# Shaping a minibinder for a CMP deaminase

The starting design is a 74-residue minibinder that lays three strands and a loop against its target, CMP deaminase from Candidatus Saccharibacteria. The structures are models, and every verdict on binding is a prediction calculated from them rather than a measurement.

Target sequence: MLTRAEFAQTGQSPDVIDIAMIAAFKVALQSKDPSSQTGAVILGQTGDIIGVGFNGTPRGVKDTKPRRTDRETKLRFYEHAERRAIAQAARLGQATWRACLVSPWVGCTECDRMIIESGIRHVVRFPVVYGDDHWGESIRFGDELMREAGVTVYEDTFDHLSLPPLRRGGKSWVPGEQ

Starting binder sequence: MKKKELIHPPMVPVYESDDAEDLDKEVIIVVEAYLEENGKKDADVYFEVVDKPKNDKEVLEAVAEALKKLREEN

This is the structural model for those sequences.
Amino acid sequence: MLTRAEFAQTGQSPDVIDIAMIAAFKVALQSKDPSSQTGAVILGQTGDIIGVGFNGTPRGVKDTKPRRTDRETKLRFYEHAERRAIAQAARLGQATWRACLVSPWVGCTECDRMIIESGIRHVVRFPVVYGDDHWGESIRFGDELMREAGVTVYEDTFDHLSLPPLRRGGKSWVPGEQ
Amino acid sequence: MKKKELIHPPMVPVYESDDAEDLDKEVIIVVEAYLEENGKKDADVYFEVVDKPKNDKEVLEAVAEALKKLREEN
């Protein structure tokens, strides 16, 4: 894990990262997921936003209440914010090579494999709680993949940003309050 | 009268709509970041759904309109 100062030394602008994190939260607010809202913003090598995504149904697939109410059904219809953002960059012909992916939460093993394959070099996220359960093992394994592939990870609580609450675990989550 | 001083030029990505009802449309996102009086960074983020521009001039016009709407709302 990189500190903010170490991350700045990689050539990534901390100010641009801060803006992208705010944007990721506000993109996440568009998610209708009753359980968790997440968003992702991809910054190209020049610091421009080249892709955005929030968790939801794939492009062109209706996001209806019946499809998101039952958990098993929702998991079949819903795509992750990270993968939607990467696919959007691809549709727009934007190079993700050495790009930076910014999201409040990253990432299960499946998303991390796509992050690696897309050529993304940097990931920015909030600190992960590995301690359980359903997601902890998947995230821990994905972190090993990213480390081995040379993807840098910068974690921060971003206490210097004004960030809106997001839904997590069916409840309002306020950054910095747990 | 307060005015916001941006800490970065506006970021204005444009992408295809993902909404099944609007697949032939584009979404313009406007991100304008500023420093709040309490010392924290925040941003106004605006989403504008527009008809697909036919040329570069229409792209610029759509971006200009989205910026105007964001500023009127603030």

The binder's first strand runs past target Ile49 and Val52, and the loop after it meets target Arg59, Gly60, Lys62, Arg84 and Arg91. The second strand touches target Ile19 and Val52. The third follows the target helix carrying Ile22 and Lys26 and pairs with the backbone at target His160 and Ser162.

Every swap is made in the binder. Each trial starts from the best design so far, the baseline, and is compared with it.

## The loop and the third strand

What happens when two alanines grow in Ala20Asn/Ala43Tyr? Binder Ala20 rests on target Gly60 and Lys62, while Ala43 sits against target Ile22 and hydrogen-bonds through its backbone to Lys26. The result is a large predicted loss. No reliable bound arrangement emerges, and this trial cannot tell the two swaps apart.

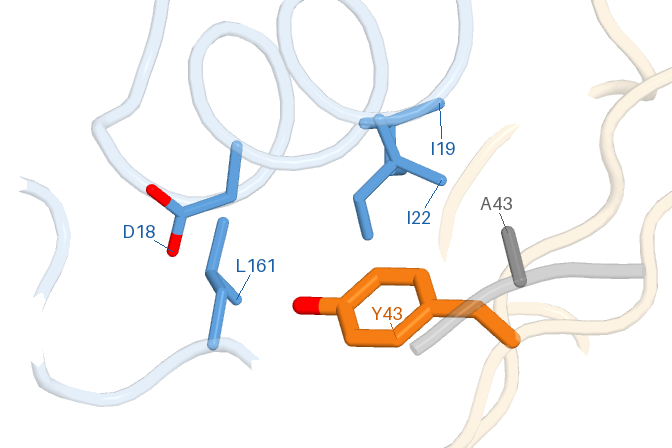
Ala43Tyr near target Asp18, Ile19, Ile22 and Leu161, with the old side chain gray, the new one orange and target residues blue, as in all close-ups. Only one of the repeated predictions is pictured each time, with dashes for its possible hydrogen bonds; the text counts only contacts that most of the models share.

How does Ala20Pro fare at the loop position touching target Gly60 and Lys62? Predicted affinity rises, and this becomes the baseline. Pro20 keeps both contacts and adds target Val61. Its ring probably supplies extra nonpolar surface while steadying the loop.

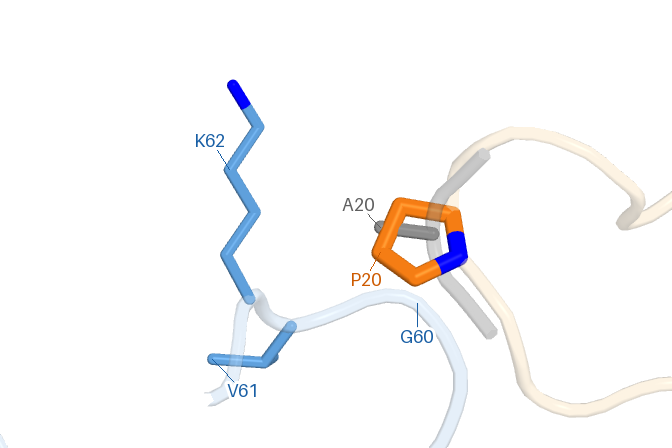
Ala20Pro beside target Gly60, Val61 and Lys62.

What does Ala43Tyr do alone, replacing the methyl group against target Ile22? It comes out far behind in the prediction. The binder has no dependable placement, so this swap is enough to upset the model. An aromatic ring probably cannot fit where the strand lies so close to the helix.

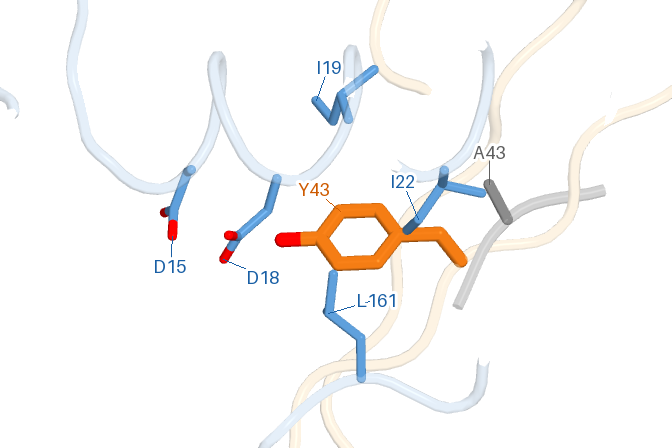
Ala43Tyr among target Asp15, Asp18, Ile19, Ile22 and Leu161.

Do flexible chains suit this strand, as in Ala43Lys/Val45Leu? Binder Ala43 touches target Ile22 and Lys26, and Val45 also leans on Lys26. Predicted affinity falls steeply, and the model finds no convincing complex. Crowding at position 43 is again plausible, as is repulsion from target Lys26, but Leu45 may contribute too.

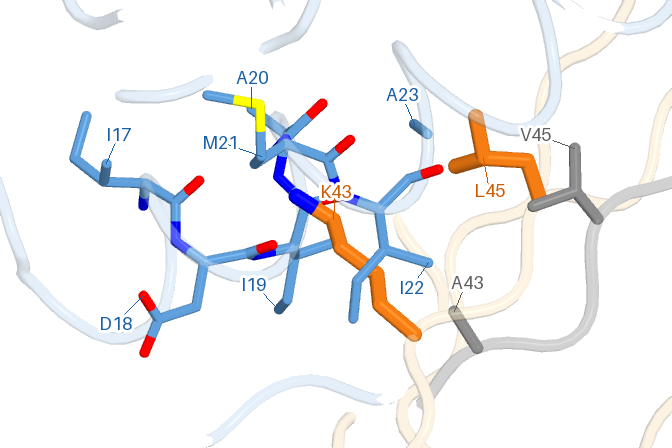
Ala43Lys/Val45Leu overlaid on the baseline's pose, with target residues Ile17 through Ala23.

## The first strand and neighboring contacts

What comes of moving a proline with Pro13Leu/Glu16Pro? Binder Pro13 touches only target Ile49, and Glu16 forms salt bridges with target Arg59 and Arg91. The pair brings a predicted gain and joins the baseline.

Leu13 spreads across target Ile49, Ile50, Gly51 and Leu92, while Pro16 only grazes target Arg59 and Leu92. Binder Met11 picks up target Asp48 and Tyr15 picks up target Leu92, though the Pro20 contact with target Val61 and the Ile29 contact with target Val52 fade. Broader hydrophobic packing may outweigh the lost bridges, but neither swap is isolated.

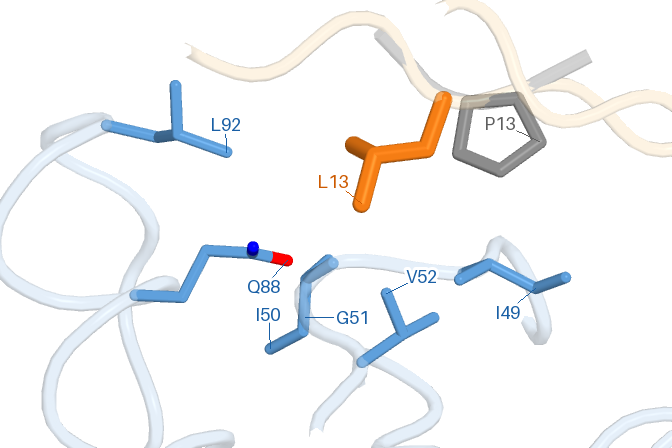
Pro13Leu with target Ile49, Ile50, Gly51, Val52, Gln88 and Leu92.

How do neutral side chains do in Asp18Gln/Asp42Phe? Binder Asp18 bridges to target Arg59, Arg84 and Arg91, and Asp42 bridges to target Lys26 while touching Ser162. This variant is predicted to bind worse. Gln18 lies against target Arg59 and hydrogen-bonds to Arg84, and Phe42 retains only target Ser162. Losing the salt bridges at both sites is the likely cost.

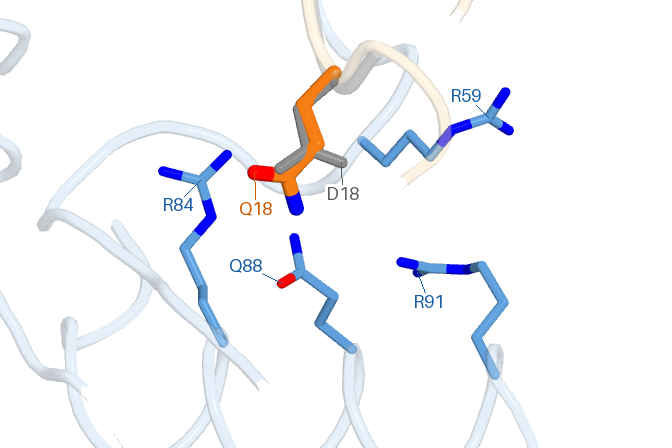
Asp18Gln facing target Arg59, Arg84, Gln88 and Arg91.

Where does Tyr15Phe/Leu23Lys lead? Binder Tyr15 covers target Val52, Gln88 and Leu92. Leu23 lies on target Arg59 and Gly60, with a backbone hydrogen bond to the arginine. The pair comes out behind in the prediction.

Phe15 keeps all the tyrosine's partners, but Lys23 makes no lasting contact, and binder Asp18 loses its bridge to target Arg91. Suspicion falls on placing a positive charge near target Arg59, although the missing hydroxyl is not tested separately.

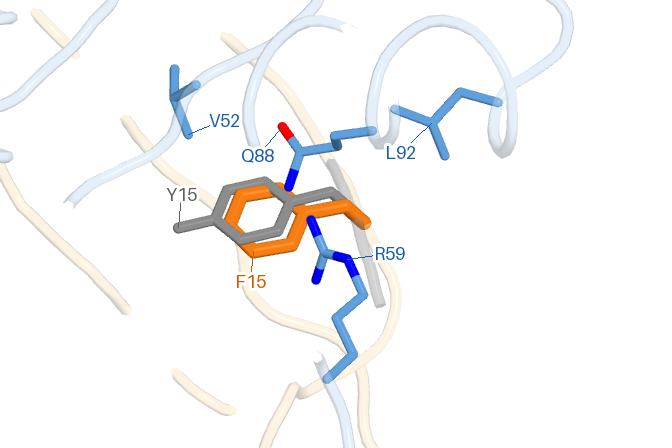
Tyr15Phe with target Val52, Arg59, Gln88 and Leu92.

And Ile29Met, at a second-strand residue that only brushes target Val27 and Val52? Predicted affinity is essentially unchanged, so the baseline keeps isoleucine. Met29 reaches target Ile49 and Val52, and binder Leu13 also gains Val52. The contacts do not explain why this extra packing brings no benefit.

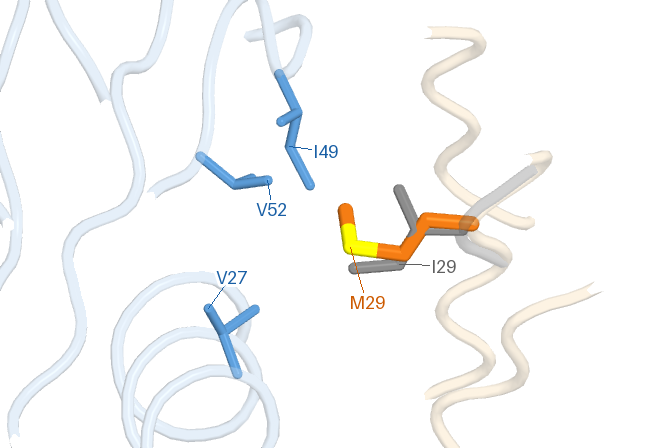
Ile29Met near target Val27, Ile49 and Val52.

## Around the target's helix, strand and His160 loop

What about more nonpolar surface, with Ala33Trp/Lys40Ile? Binder Ala33 touches target Ile19, and Lys40 lies along target His160 and Leu161. A large predicted loss follows, with no trustworthy docking. Tryptophan may be too bulky, or branched isoleucine may substitute poorly for lysine's long chain.

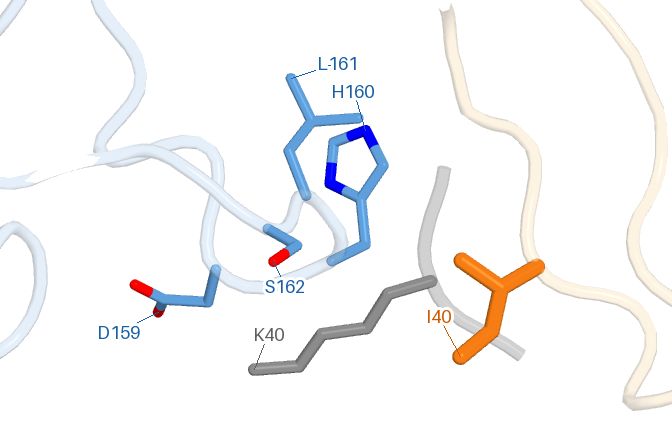
Lys40Ile beside target Asp159, His160, Leu161 and Ser162.

Can the unbranched chain of Ala43Met take alanine's place against target Ile22 and Lys26? It is predicted to bind much worse, and the binder again lacks a settled position. Aromatic, charged and flexible nonpolar replacements have now all appeared in large predicted losses, which points to size as their shared problem.

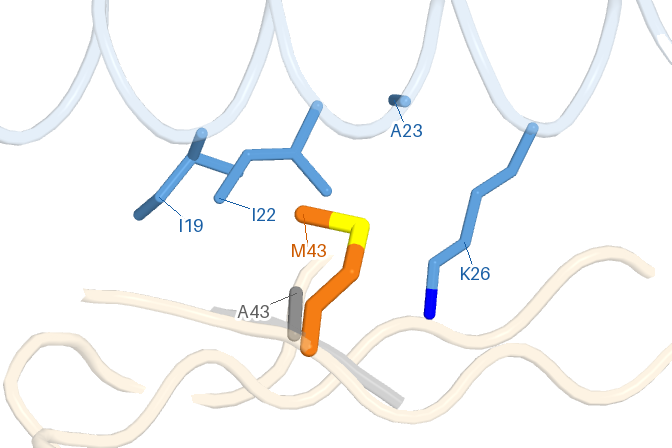
Ala43Met against target Ile19, Ile22, Ala23 and Lys26.

What does trimming the first strand with Leu13Ala/Tyr15Ala do? Binder Leu13 covers target Ile49 through Gly51 and Leu92, and Tyr15 covers target Val52, Gln88 and Leu92. Predicted affinity falls.

Ala13 keeps only target Ile49, and Ala15 hardly reaches target Leu92. Binder Met11 loses target Asp48, and binder Asp18 loses its packing on target Arg59 and its bridge to Arg91. New contacts from Pro16 to target Arg59 and Ile29 to target Val52 apparently cannot make up for the uncovered hydrophobic patch.

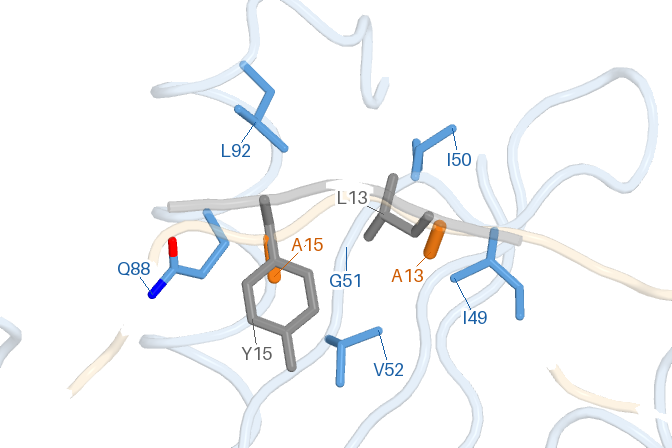
Leu13Ala/Tyr15Ala over target Ile49, Ile50, Gly51, Val52, Gln88 and Leu92.

How does the interface respond to His8Asn/Lys40Leu? Binder His8 rests on target Ile19, and Lys40 on target His160 and Leu161. The variant comes out far behind in the prediction, without a credible bound structure. Both trials that make position 40 nonpolar go this way, hinting that lysine matters, but each includes another swap beside target Ile19.

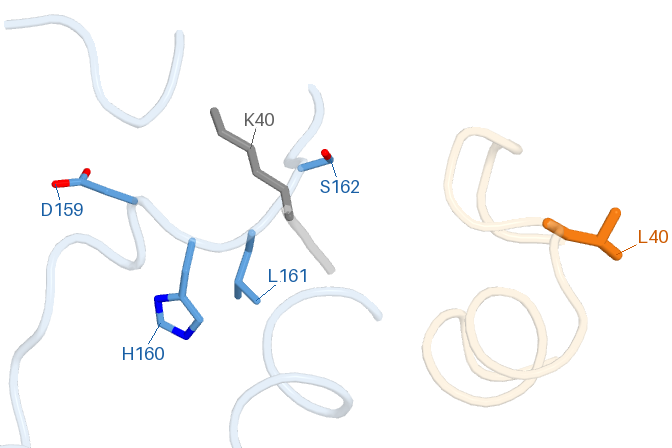
Lys40Leu overlaid on the baseline's pose, near target Asp159, His160, Leu161 and Ser162.

What follows from Met11Asp, where methionine touches target Ile19, Asp48 and Ile49? Predicted affinity drops sharply, and the model cannot place the binder with confidence. A short carboxylate probably suits neither the two isoleucines nor the like charge of target Asp48.

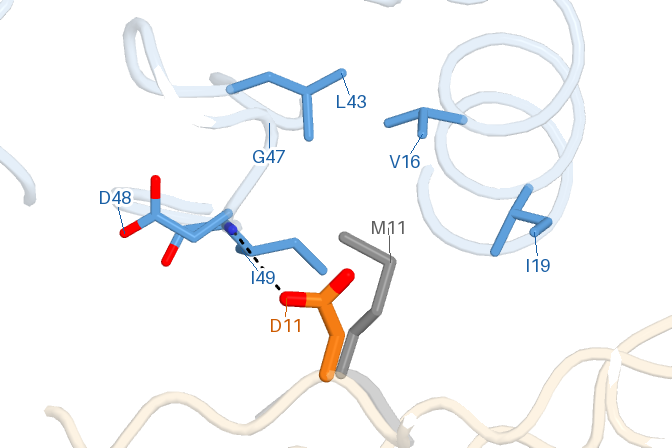
Met11Asp among target Val16, Ile19, Leu43, Gly47, Asp48 and Ile49.

## The salt bridges

What if the charges stay but the side chains lengthen, in Asp18Glu/Lys41Arg? Binder Asp18 pairs with target Arg59, Arg84 and Arg91. Lys41 bridges to target Asp15 and Asp18, touches Leu161, bonds backbone to backbone with His160 and Ser162, and sits near the like charge of Arg4. The variant comes out ahead in the prediction and becomes the baseline.

Glu18 gives up the bridge to target Arg59 but still lies against it. It keeps the other two bridges and adds hydrogen bonds to target Gln88 and the Gly60 backbone. Arg41 largely reproduces the lysine's contacts. Glutamate's reach is a plausible cause, though arginine may share the credit.

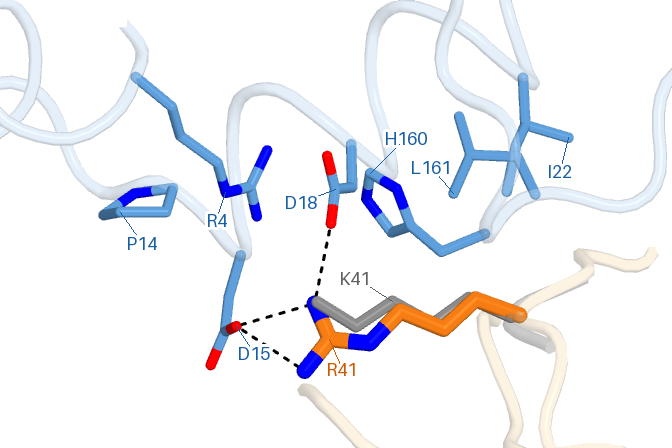
Lys41Arg with target Arg4, Pro14, Asp15, Asp18, Ile22, His160 and Leu161.

How does Asp42Tyr compare with an aspartate that bridges to target Lys26 and touches Ser162? It gives a predicted loss. Like phenylalanine earlier, Tyr42 keeps the serine contact and forfeits the bridge. As a lone swap, it supports the inference that negative charge is useful here.

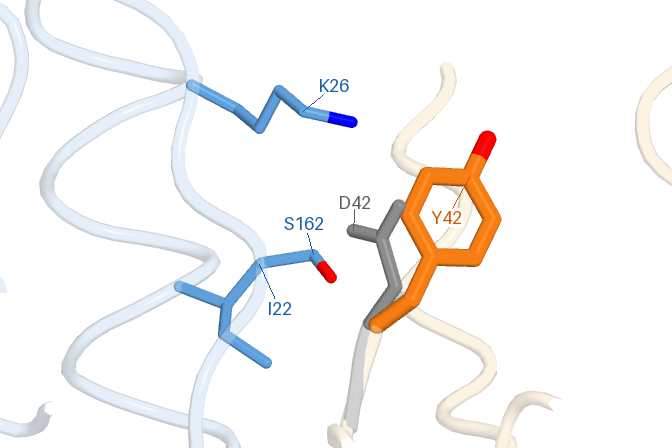
Asp42Tyr near target Ile22, Lys26 and Ser162.

## The patch around target Ile49

What is the effect of Leu13Ala/Ser17Gln? Binder Leu13 spans target Ile49 through Gly51 and Leu92, and Ser17 hydrogen-bonds through its backbone to target Arg59. The pair is predicted to bind far worse.

Gln17 preserves that bond, while Ala13 holds only target Ile49. Binder Met11 loses target Asp48, and the hydrogen bonds from Glu18 to target Gln88 and from Leu23 to target Arg59 vanish. Pro16 gains target Leu92 and Ile29 gains target Val52. Reduced packing at position 13 probably contributes, but glutamine may also disturb the loop.

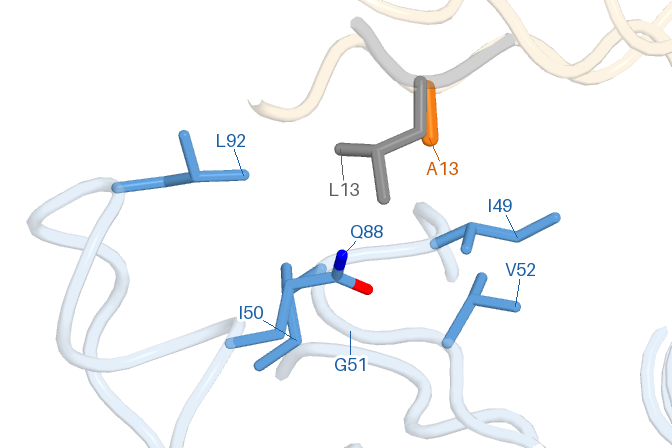
Leu13Ala over target Ile49, Ile50, Gly51, Val52, Gln88 and Leu92.

Can lysine cover the same four target residues as leucine, in Leu13Lys? The predicted loss is large. Lys13 touches target Ile49 and Ile50 but misses Gly51 and Leu92. Binder Pro16 gains target Leu92 as Tyr15 loses it, and Glu18 loses its backbone bond to target Gly60. The patch appears to need nonpolar bulk, which neither a methyl group nor a charge-tipped chain supplies well.

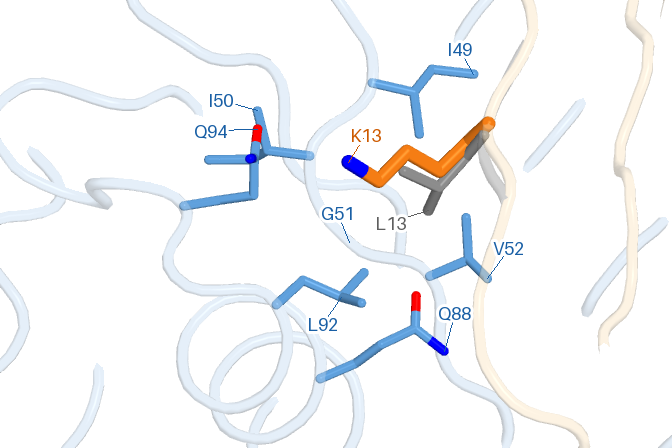
Leu13Lys with target Ile49, Ile50, Gly51, Val52, Gln88, Leu92 and Gln94.

## What the target asks of a binder

The best design carries Pro13Leu/Glu16Pro/Asp18Glu/Ala20Pro/Lys41Arg. It is predicted to bind far better than the starting design, with a confidently modelled interface.

Final binder sequence: MKKKELIHPPMVLVYPSEDPEDLDKEVIIVVEAYLEENGKRDADVYFEVVDKPKNDKEVLEAVAEALKKLREEN

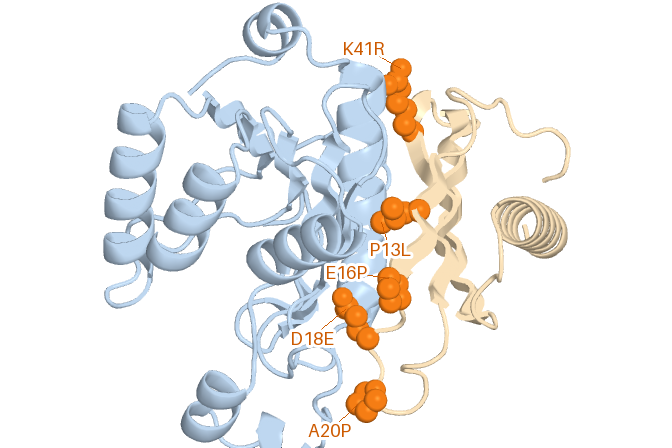
The final complex, with the target pale blue, the binder pale orange and the side chains that differ from the start as orange spheres.

The predictions favor substantial nonpolar side chains on the binder's first strand: Met11 by target Ile19 and Ile49, Leu13 between target Ile49 and Leu92, and probably an aromatic ring at 15. In the loop, they favor Pro20 against target Gly60 through Lys62, an acid at 18 facing target Arg84 and Arg91, and probably Leu23 on target Arg59.

On the third strand, they favor a tiny Ala43 against target Ile22 and an acid at 42 for target Lys26. The best design also keeps a positive residue at 41 for target Asp15 and Asp18. Retaining His8, Ala33 and Lys40 is prudent, though each was changed only in a pair.

The clearest things to avoid, by these predictions, are bulk at binder position 43, an acid at 11, lysine at 13 and an aromatic ring in place of Asp42.